Client: The target is a CENP-V/GFA domain-containing protein from Pseudoalteromonas. Its sequence: MAREYNGGCLCGNIRFVATGEARNPHTCSCKMCQRHSGSLTQVWVEFDKKDVNWVGPGGIPKTWRSSDYSSRSFCDVCGSTLGAIDDDPVIALVLGTFDSPNRVALRPTSHSYVSKKPKWWHVNAEV

The starting antibody Fv, numbered sequentially along each chain: VH: EVQLLESGPELVRLGASVKVSCKASGYTEQPYSDYWVKQSHGKSLEWIGYIRAETGSISYNQKFKGKATLTVDKSSSTAFMHLNSLTSEDSAVYYCARRLYTDDPDSINDYWGQGTSVTVSS VL: DIVMTQAAPSVPVTPGESVSISCRSSKSLVDQVGITQLYWFLQRPGQSPQLLIYRASNRYSGVPDRFSGSGSGTAFTLRISKVEAEDVGVYYCMQEWDTPQTFGGGTKLDVK

Modelled complex:
Amino acid sequence: MAREYNGGCLCGNIRFVATGEARNPHTCSCKMCQRHSGSLTQVWVEFDKKDVNWVGPGGIPKTWRSSDYSSRSFCDVCGSTLGAIDDDPVIALVLGTFDSPNRVALRPTSHSYVSKKPKWWHVNAEV
Amino acid sequence: EVQLLESGPELVRLGASVKVSCKASGYTEQPYSDYWVKQSHGKSLEWIGYIRAETGSISYNQKFKGKATLTVDKSSSTAFMHLNSLTSEDSAVYYCARRLYTDDPDSINDYWGQGTSVTVSS
Amino acid sequence: DIVMTQAAPSVPVTPGESVSISCRSSKSLVDQVGITQLYWFLQRPGQSPQLLIYRASNRYSGVPDRFSGSGSGTAFTLRISKVEAEDVGVYYCMQEWDTPQTFGGGTKLDVK
Repeated sequence: MAREYNGGCLCGNIRFVATGEARNPHTCSCKMCQRHSGSLTQVWVEFDKKDVNWVGPGGIPKTWRSSDYSSRSFCDVCGSTLGAIDDDPVIALVLGTFDSPNRVALRPTSHSYVSKKPKWWHVNAEV
Repeated sequence: EVQLLESGPELVRLGASVKVSCKASGYTEQPYSDYWVKQSHGKSLEWIGYIRAETGSISYNQKFKGKATLTVDKSSSTAFMHLNSLTSEDSAVYYCARRLYTDDPDSINDYWGQGTSVTVSS
Repeated sequence: DIVMTQAAPSVPVTPGESVSISCRSSKSLVDQVGITQLYWFLQRPGQSPQLLIYRASNRYSGVPDRFSGSGSGTAFTLRISKVEAEDVGVYYCMQEWDTPQTFGGGTKLDVK
């Protein structure tokens, strides 16, 4: 089912329009996600690269090559984390950047690296 | 160094199913994706799909959607590809491959199994 | 789907000579971060494919420097200088810009 999802950074410099299937919404508490976001848990949703269009005045976000397969994207004006652009034909977007994150298709269905977060930090995606 | 060992050759009937396994030797905590490639006799390579083990992300070539099902067993470092409703067009060599991910942006780590021959008989 | 075309299905070569293998894509393979998502593989007789060149121009670990990749956009070249007998096989280009990932038809290198 084709959908349109809109979002962007805090300052509005970077904006995206994602269409098509929102795939594999999940949480990740790995150390890299923690450091990149400054949060104990990052929430990701994946789209095909061709289905994400960068429509804000800043165009395509700045990136930093964080690994041998992925570049972490961010707004270079306000610092907002936006996602990751992989060598695989996938863009992972941070759910917190979506204008309307409370959609059924965006609800996390799996949780990665749960053991890497503090034990007192609990993540629930209840309906 | 990772080595991928695929299950052995399969001779199967029309309409049956087959499950090909791909076991990695050597322990690693690094994230990885497993992907599968079909090579029909004398033909080029066709990408079937991949599965990213740590996130469960799966992508299929639309041509193989409904034909192939990819799974992983992380505890045994084994990838599986299930092919259903076999026809003569499914006779091919099937390769598994693993992309092992590291934090070194100037590298790549790509490993291939030896291939599994699947022959579909009438 | 992005179509990958290798116009030459076979190239004969004499050991010690240089050869170039061409690959074209139906769409630019430069992705949104400026990385060219083009890969070259060698499949020697009776063996599985092995990666030679990643991201258009980077040699994979253990690949001799006589192998080099070049190109950007839609046109790519794999160059093999001073070909050796062990270089026999079929060379494939592949793109990872879009799903499904696709391979070229292959170019067989006949080393004589």

Consultant: Every structure and binding outcome here is a computed prediction, not a measurement.

Client: What does heavy Y50I + heavy P105S do?

Consultant: Predicted affinity falls. In the parent sequence, heavy Y50 in CDR-H2 grazes target D88 and V90, and heavy P105 in CDR-H3 rests against target R65. The new design cannot be placed reliably, so its contacts are unknown. Losing the aromatic ring or the proline's rigidity could matter, but their effects cannot be separated. Neither swap is kept.

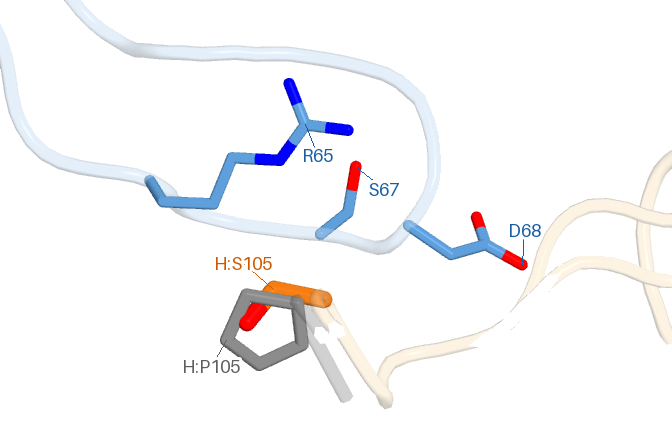
Heavy P105S near target R65, S67 and D68, with the old side chain gray, the new one orange and target residues blue. These views use one predicted model apiece and draw its polar contacts as dashes; the description keeps to bonds found in a majority of the models.

Client: What about heavy Y101F?

Consultant: Predicted affinity is about the same. Heavy Y101 in CDR-H3 lies against target Y69 and hydrogen-bonds to target D88. Phenylalanine keeps the ring contact and loses the bond, which suggests that the hydroxyl adds little. The parent sequence stays.

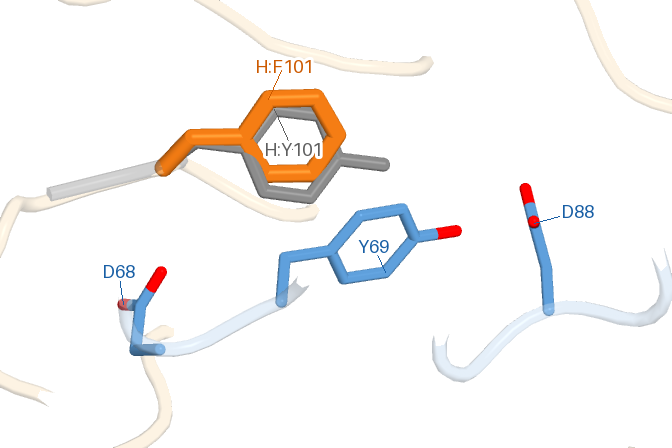
Heavy Y101F beside target D68, Y69 and D88.

Client: And light R55E + light T99K?

Consultant: Predicted binding is weaker, and no dependable pose emerges. Light R55 in CDR-L2, though close to the positive target R65, forms a salt bridge with target D87 and bonds to the target D68 backbone. Glutamate would probably repel that acidic patch. Light T99 in CDR-L3 only skims target D48, K50 and P89, but a lysine there may contribute too. Both swaps are dropped.

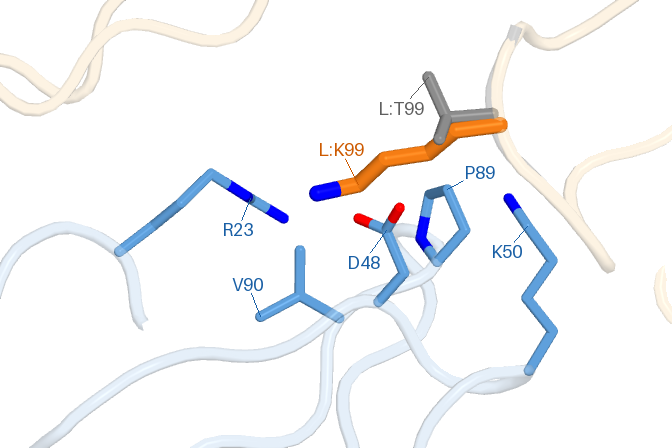
Light T99K, overlaid on the parent pose, near target D48, K50 and P89.

Client: How does heavy T55I fare?

Consultant: Predicted affinity rises. In CDR-H2, both residues make a backbone hydrogen bond to target N24 and lean on target H26. The larger, nonpolar isoleucine may cover the histidine better, although the unchanged contacts do not establish that. Heavy R52 loses its salt bridge to target D88, yet this design becomes the parent sequence.

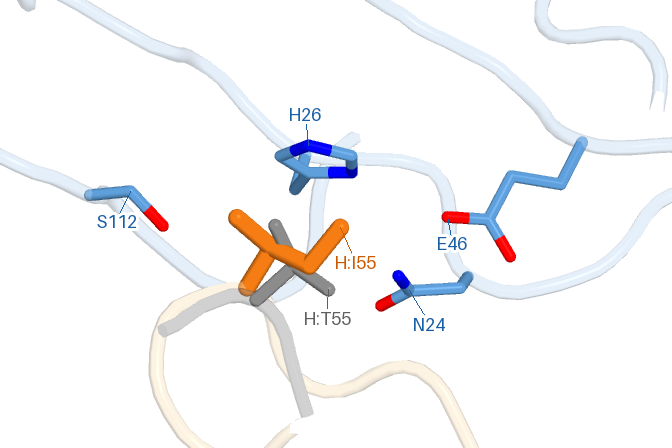
Heavy T55I among target N24, H26, E46 and S112.

Client: What happens with heavy Y101F + light E96S?

Consultant: Predicted binding is much stronger, and both swaps carry forward. Light E96 in CDR-L3 holds a negative charge near target D88. Serine removes that charge and hydrogen-bonds to the target D87 backbone. Target D88 now accepts hydrogen bonds from heavy Y35 and light Q101, and light D31 no longer sits near the like charge of target D87.

Heavy F101 keeps the contact with target Y69. Since that swap alone makes little difference in the starting design, relief of repulsion by light E96S is the likelier cause.

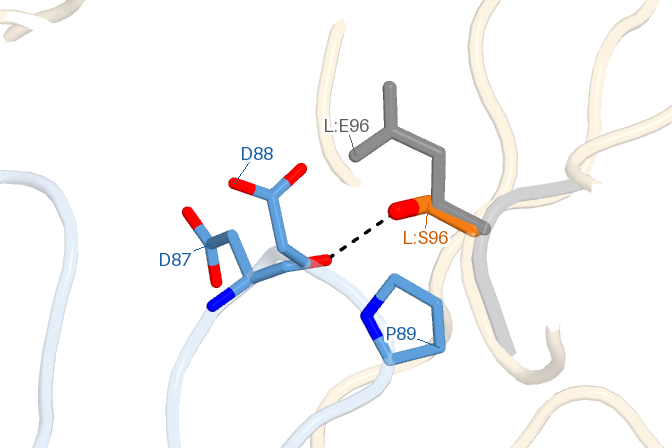
Light E96S beside target D87, D88 and P89.

Client: What about heavy P31R + light Y39D?

Consultant: Predicted affinity falls sharply, so neither is kept. In CDR-H1, arginine turns the slight contact of heavy P31 with target Y113 into fuller packing. In CDR-L1, light Y39 brushes target D87, whereas aspartate finds no lasting partner. The bond from light Q101 to target D88 also disappears. Another acid near the acidic loop is a plausible liability, as is losing the proline.

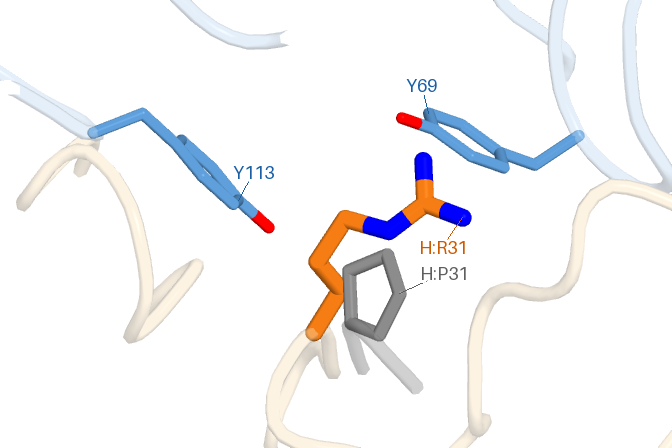
Heavy P31R near target Y69 and Y113.

Client: And light Y39K + light R55W?

Consultant: Predicted binding is far weaker, with no trustworthy pose, and the parent sequence stands. Lysine at light 39 might seem suited to the nearby target D87. However, tryptophan cannot reproduce the salt bridge from light R55 to that aspartate, and may also forfeit the bond to the target D68 backbone. Either swap could be responsible.

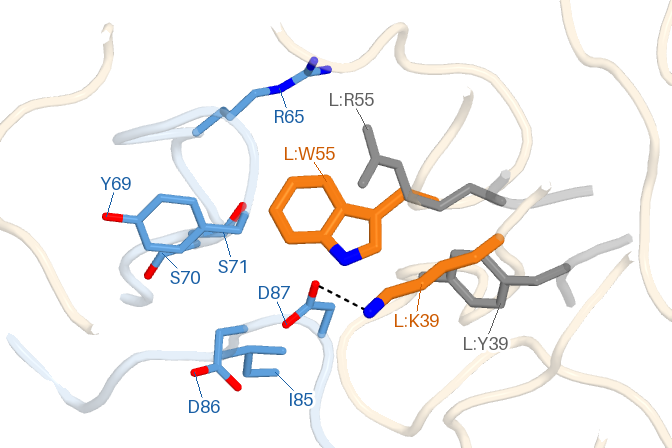
Light R55W and light Y39K near target R65, Y69, I85 and D87.

Client: What does heavy S33D + heavy G56D give?

Consultant: A large fall in predicted affinity, so both are discarded. Heavy S33 in CDR-H1 sits at the edge of target D88, and aspartate there brings like charges together. Heavy G56 in CDR-H2 grazes target N24, while its replacement makes no stable contact. Heavy E54 and I55 lose their backbone bonds to target S112 and N24, perhaps because the loop needs glycine's flexibility. New salt bridges from heavy R52 to target D86 and D88 do not compensate.

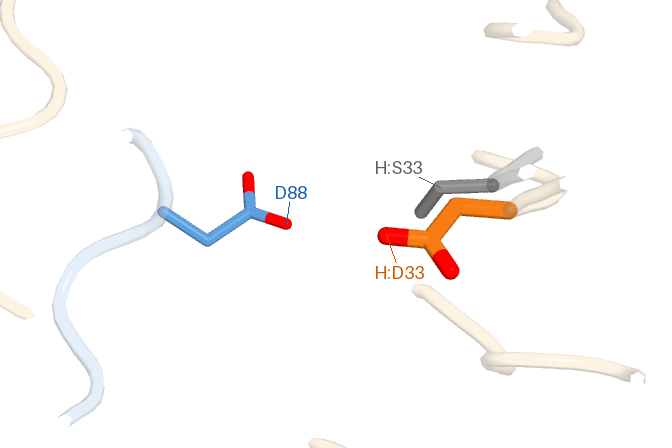
Heavy S33D beside target D88.

Client: How about heavy E54L + light T99W?

Consultant: This design has much weaker predicted binding and is set aside. Leucine at heavy 54 in CDR-H2 lies against target S112 and Y113 but lacks the parent's backbone bond to the serine. Tryptophan at light 99 makes fuller contact with target P89. Meanwhile, heavy Y35 and Y50 stop packing against target D88, and heavy I55 loses its bond to target N24. The added packing seems to come at the expense of the surrounding fit.

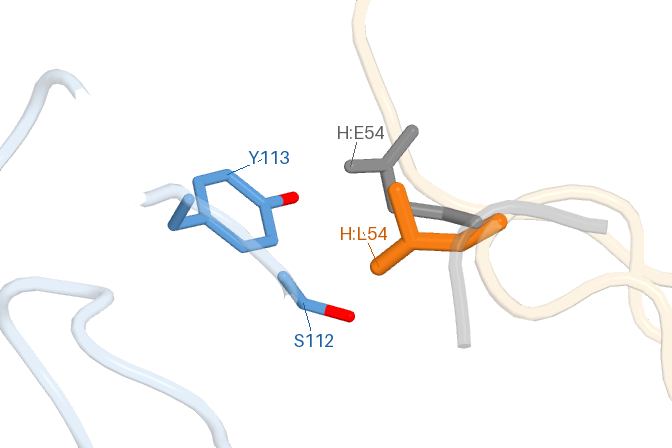
Heavy E54L next to target S112 and Y113.

Client: And heavy P105N + heavy S107F?

Consultant: Predicted affinity falls, and neither CDR-H3 swap is kept. Asparagine retains the proline's contact with target R65, reaches target S67 and hydrogen-bonds to both backbones. Heavy 107 only skims target D68 as either residue. The contacts do not explain the decline, though proline may help by holding the loop in shape.

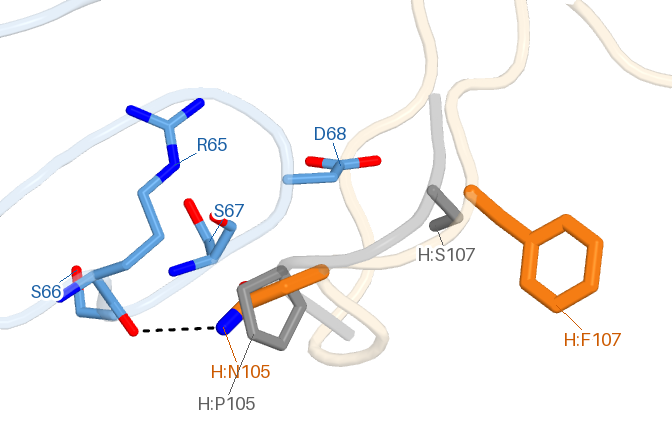
Heavy P105N and heavy S107F along target R65, S66, S67 and D68.

Client: What happens with heavy F101L + light Q101K?

Consultant: Predicted binding is essentially unchanged, so the parent sequence stays. Leucine takes over the contact with target Y69. In CDR-L3, lysine trades glutamine's hydrogen bond to target D88 for a salt bridge and still touches target P89. Heavy R52 gains contacts with target Y69, but heavy Y35 loses its hold on target D88, so gains and losses may cancel.

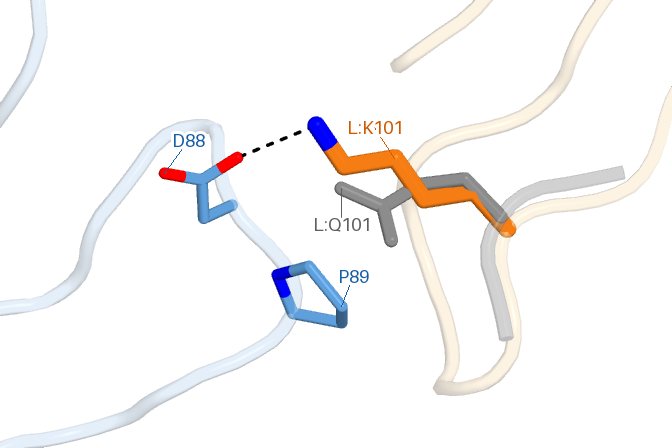
Light Q101K beside target D88 and P89.

Client: What about heavy P105D + heavy N109E?

Consultant: Predicted affinity falls steeply, and the design has no reliable pose. Aspartate at heavy 105 could in principle pair with target R65, which the proline rests on. But heavy N109 borders target D68, so these swaps add negative charge to CDR-H3 near an acid while removing the proline. Either effect could hurt, and both swaps are dropped.

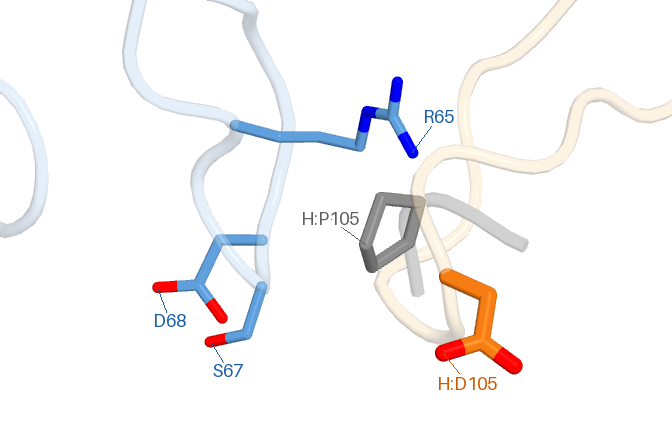
Heavy P105D near target R65, S67 and D68.

Client: And heavy S57M + heavy F101L?

Consultant: Predicted affinity holds roughly level. Heavy S57 in CDR-H2 hydrogen-bonds to target E46, whereas methionine lies across target E46 and V90. Leucine again meets target Y69, suggesting that heavy 101 need not be aromatic. Heavy R52 gains salt bridges to target D86 and D88, while light Q101 loses its bond to the latter. The parent sequence is retained.

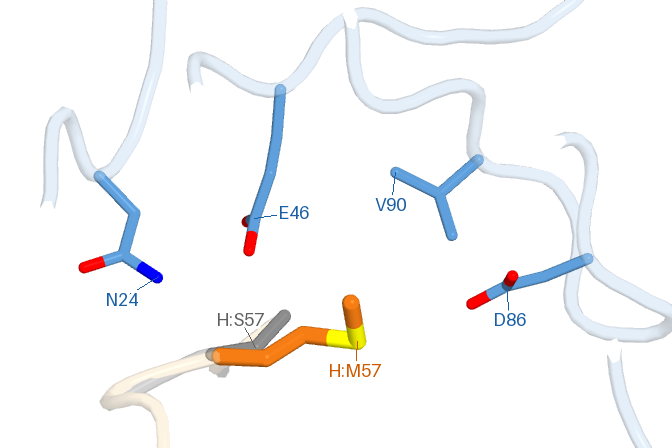
Heavy S57M among target N24, E46, D86 and V90.

Client: How does heavy R52L + light R55E fare?

Consultant: Predicted binding is much weaker, with no credible placement, and neither swap survives. Heavy R52 in CDR-H2 only brushes target Y69 and D86 in this parent, while light R55 bridges to target D87. Removing both positive charges and adding an acid probably suits this acidic surface poorly, though each swap's share is unknown.

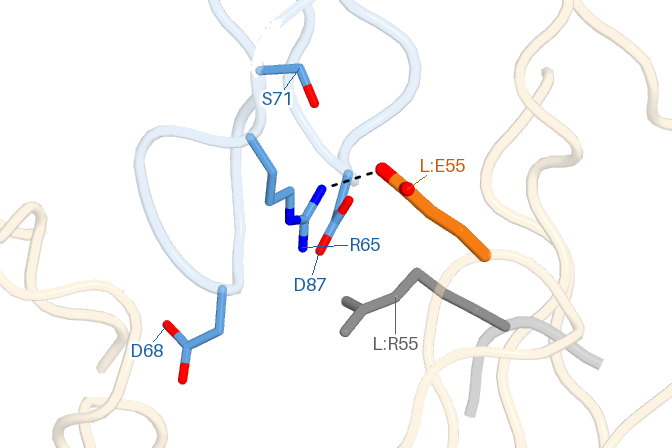
Light R55E near target R65, D68, S71 and D87.

Client: What does light V33A + light Q101I do?

Consultant: Predicted affinity rises, making this the parent sequence. Alanine in CDR-L1 keeps valine's contacts with target T63 and I85. Isoleucine gives up glutamine's hydrogen bond to target D88 but stays against target P89, whose ring may suit a nonpolar neighbor. Heavy R52 also gains packing and a hydrogen bond with target Y69. A subtly better fit is plausible, but neither swap can be credited alone.

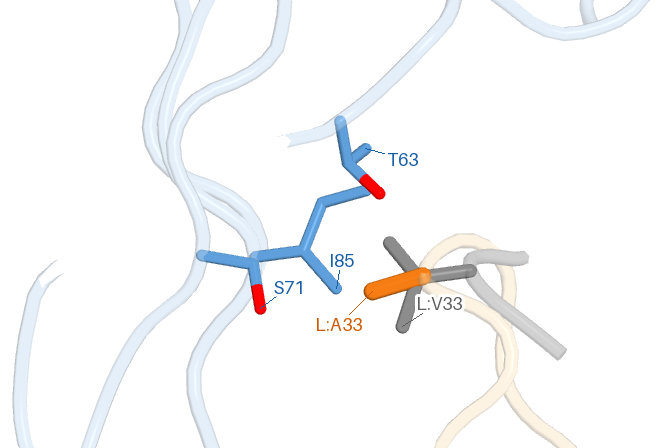
Light V33A beside target T63, S71 and I85.

Client: And heavy R52W + heavy S57N?

Consultant: Predicted binding is weaker, so both are left out. Tryptophan still lies against target Y69 but loses arginine's hydrogen bond to it. Asparagine keeps the bond to target E46 and adds contact with target N24. Heavy E54 and I55 lose their backbone bonds to target S112 and N24, which suggests that the larger residues shift CDR-H2.

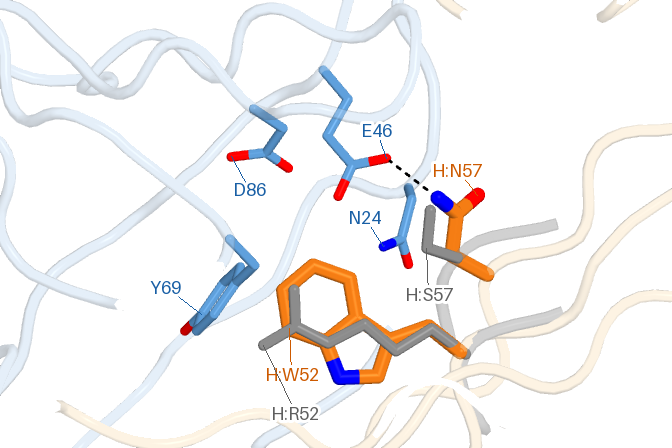
Heavy R52W and heavy S57N near target N24, E46, Y69 and D86.

Client: Which design is best overall?

Consultant: The one carrying heavy T55I + heavy Y101F + light V33A + light E96S + light Q101I. Its predicted binding is much stronger than the starting design's, and its interface is modelled with confidence.

Its sequence: VH: EVQLLESGPELVRLGASVKVSCKASGYTEQPYSDYWVKQSHGKSLEWIGYIRAEIGSISYNQKFKGKATLTVDKSSSTAFMHLNSLTSEDSAVYYCARRLFTDDPDSINDYWGQGTSVTVSS VL: DIVMTQAAPSVPVTPGESVSISCRSSKSLVDQAGITQLYWFLQRPGQSPQLLIYRASNRYSGVPDRFSGSGSGTAFTLRISKVEAEDVGVYYCMQSWDTPITFGGGTKLDVK

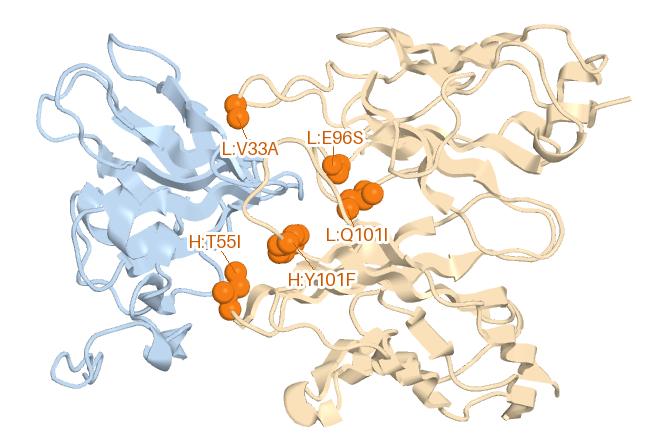
The whole final complex, with the target pale blue, the binder pale orange and side chains that differ from the start as orange spheres.

Client: What does this target want from a binder?

Consultant: Around target D87 and D88, the predictions favor hydrogen-bonding partners without negative charge: serine at light 96, tyrosine at heavy 35, glutamine at light 37 and arginine at light 55. Every design replacing that arginine has lower predicted affinity, though always alongside another swap. Acids fit elsewhere, at light D31 and D98, which pair with target K49 and K50.

They also favor nonpolar side chains at heavy 55 against target H26, heavy 101 against target Y69 and light 101 against target P89, with alanine sufficient at light 33. Heavy R52 bonds to target Y69, and heavy T102, never varied, bonds to target D68.

The predictions argue against adding acids near target D68, D87 or D88, replacing heavy P105, or disturbing the CDR-H2 backbone bonds to target N24 and S112, even when a swap offers new contacts in return.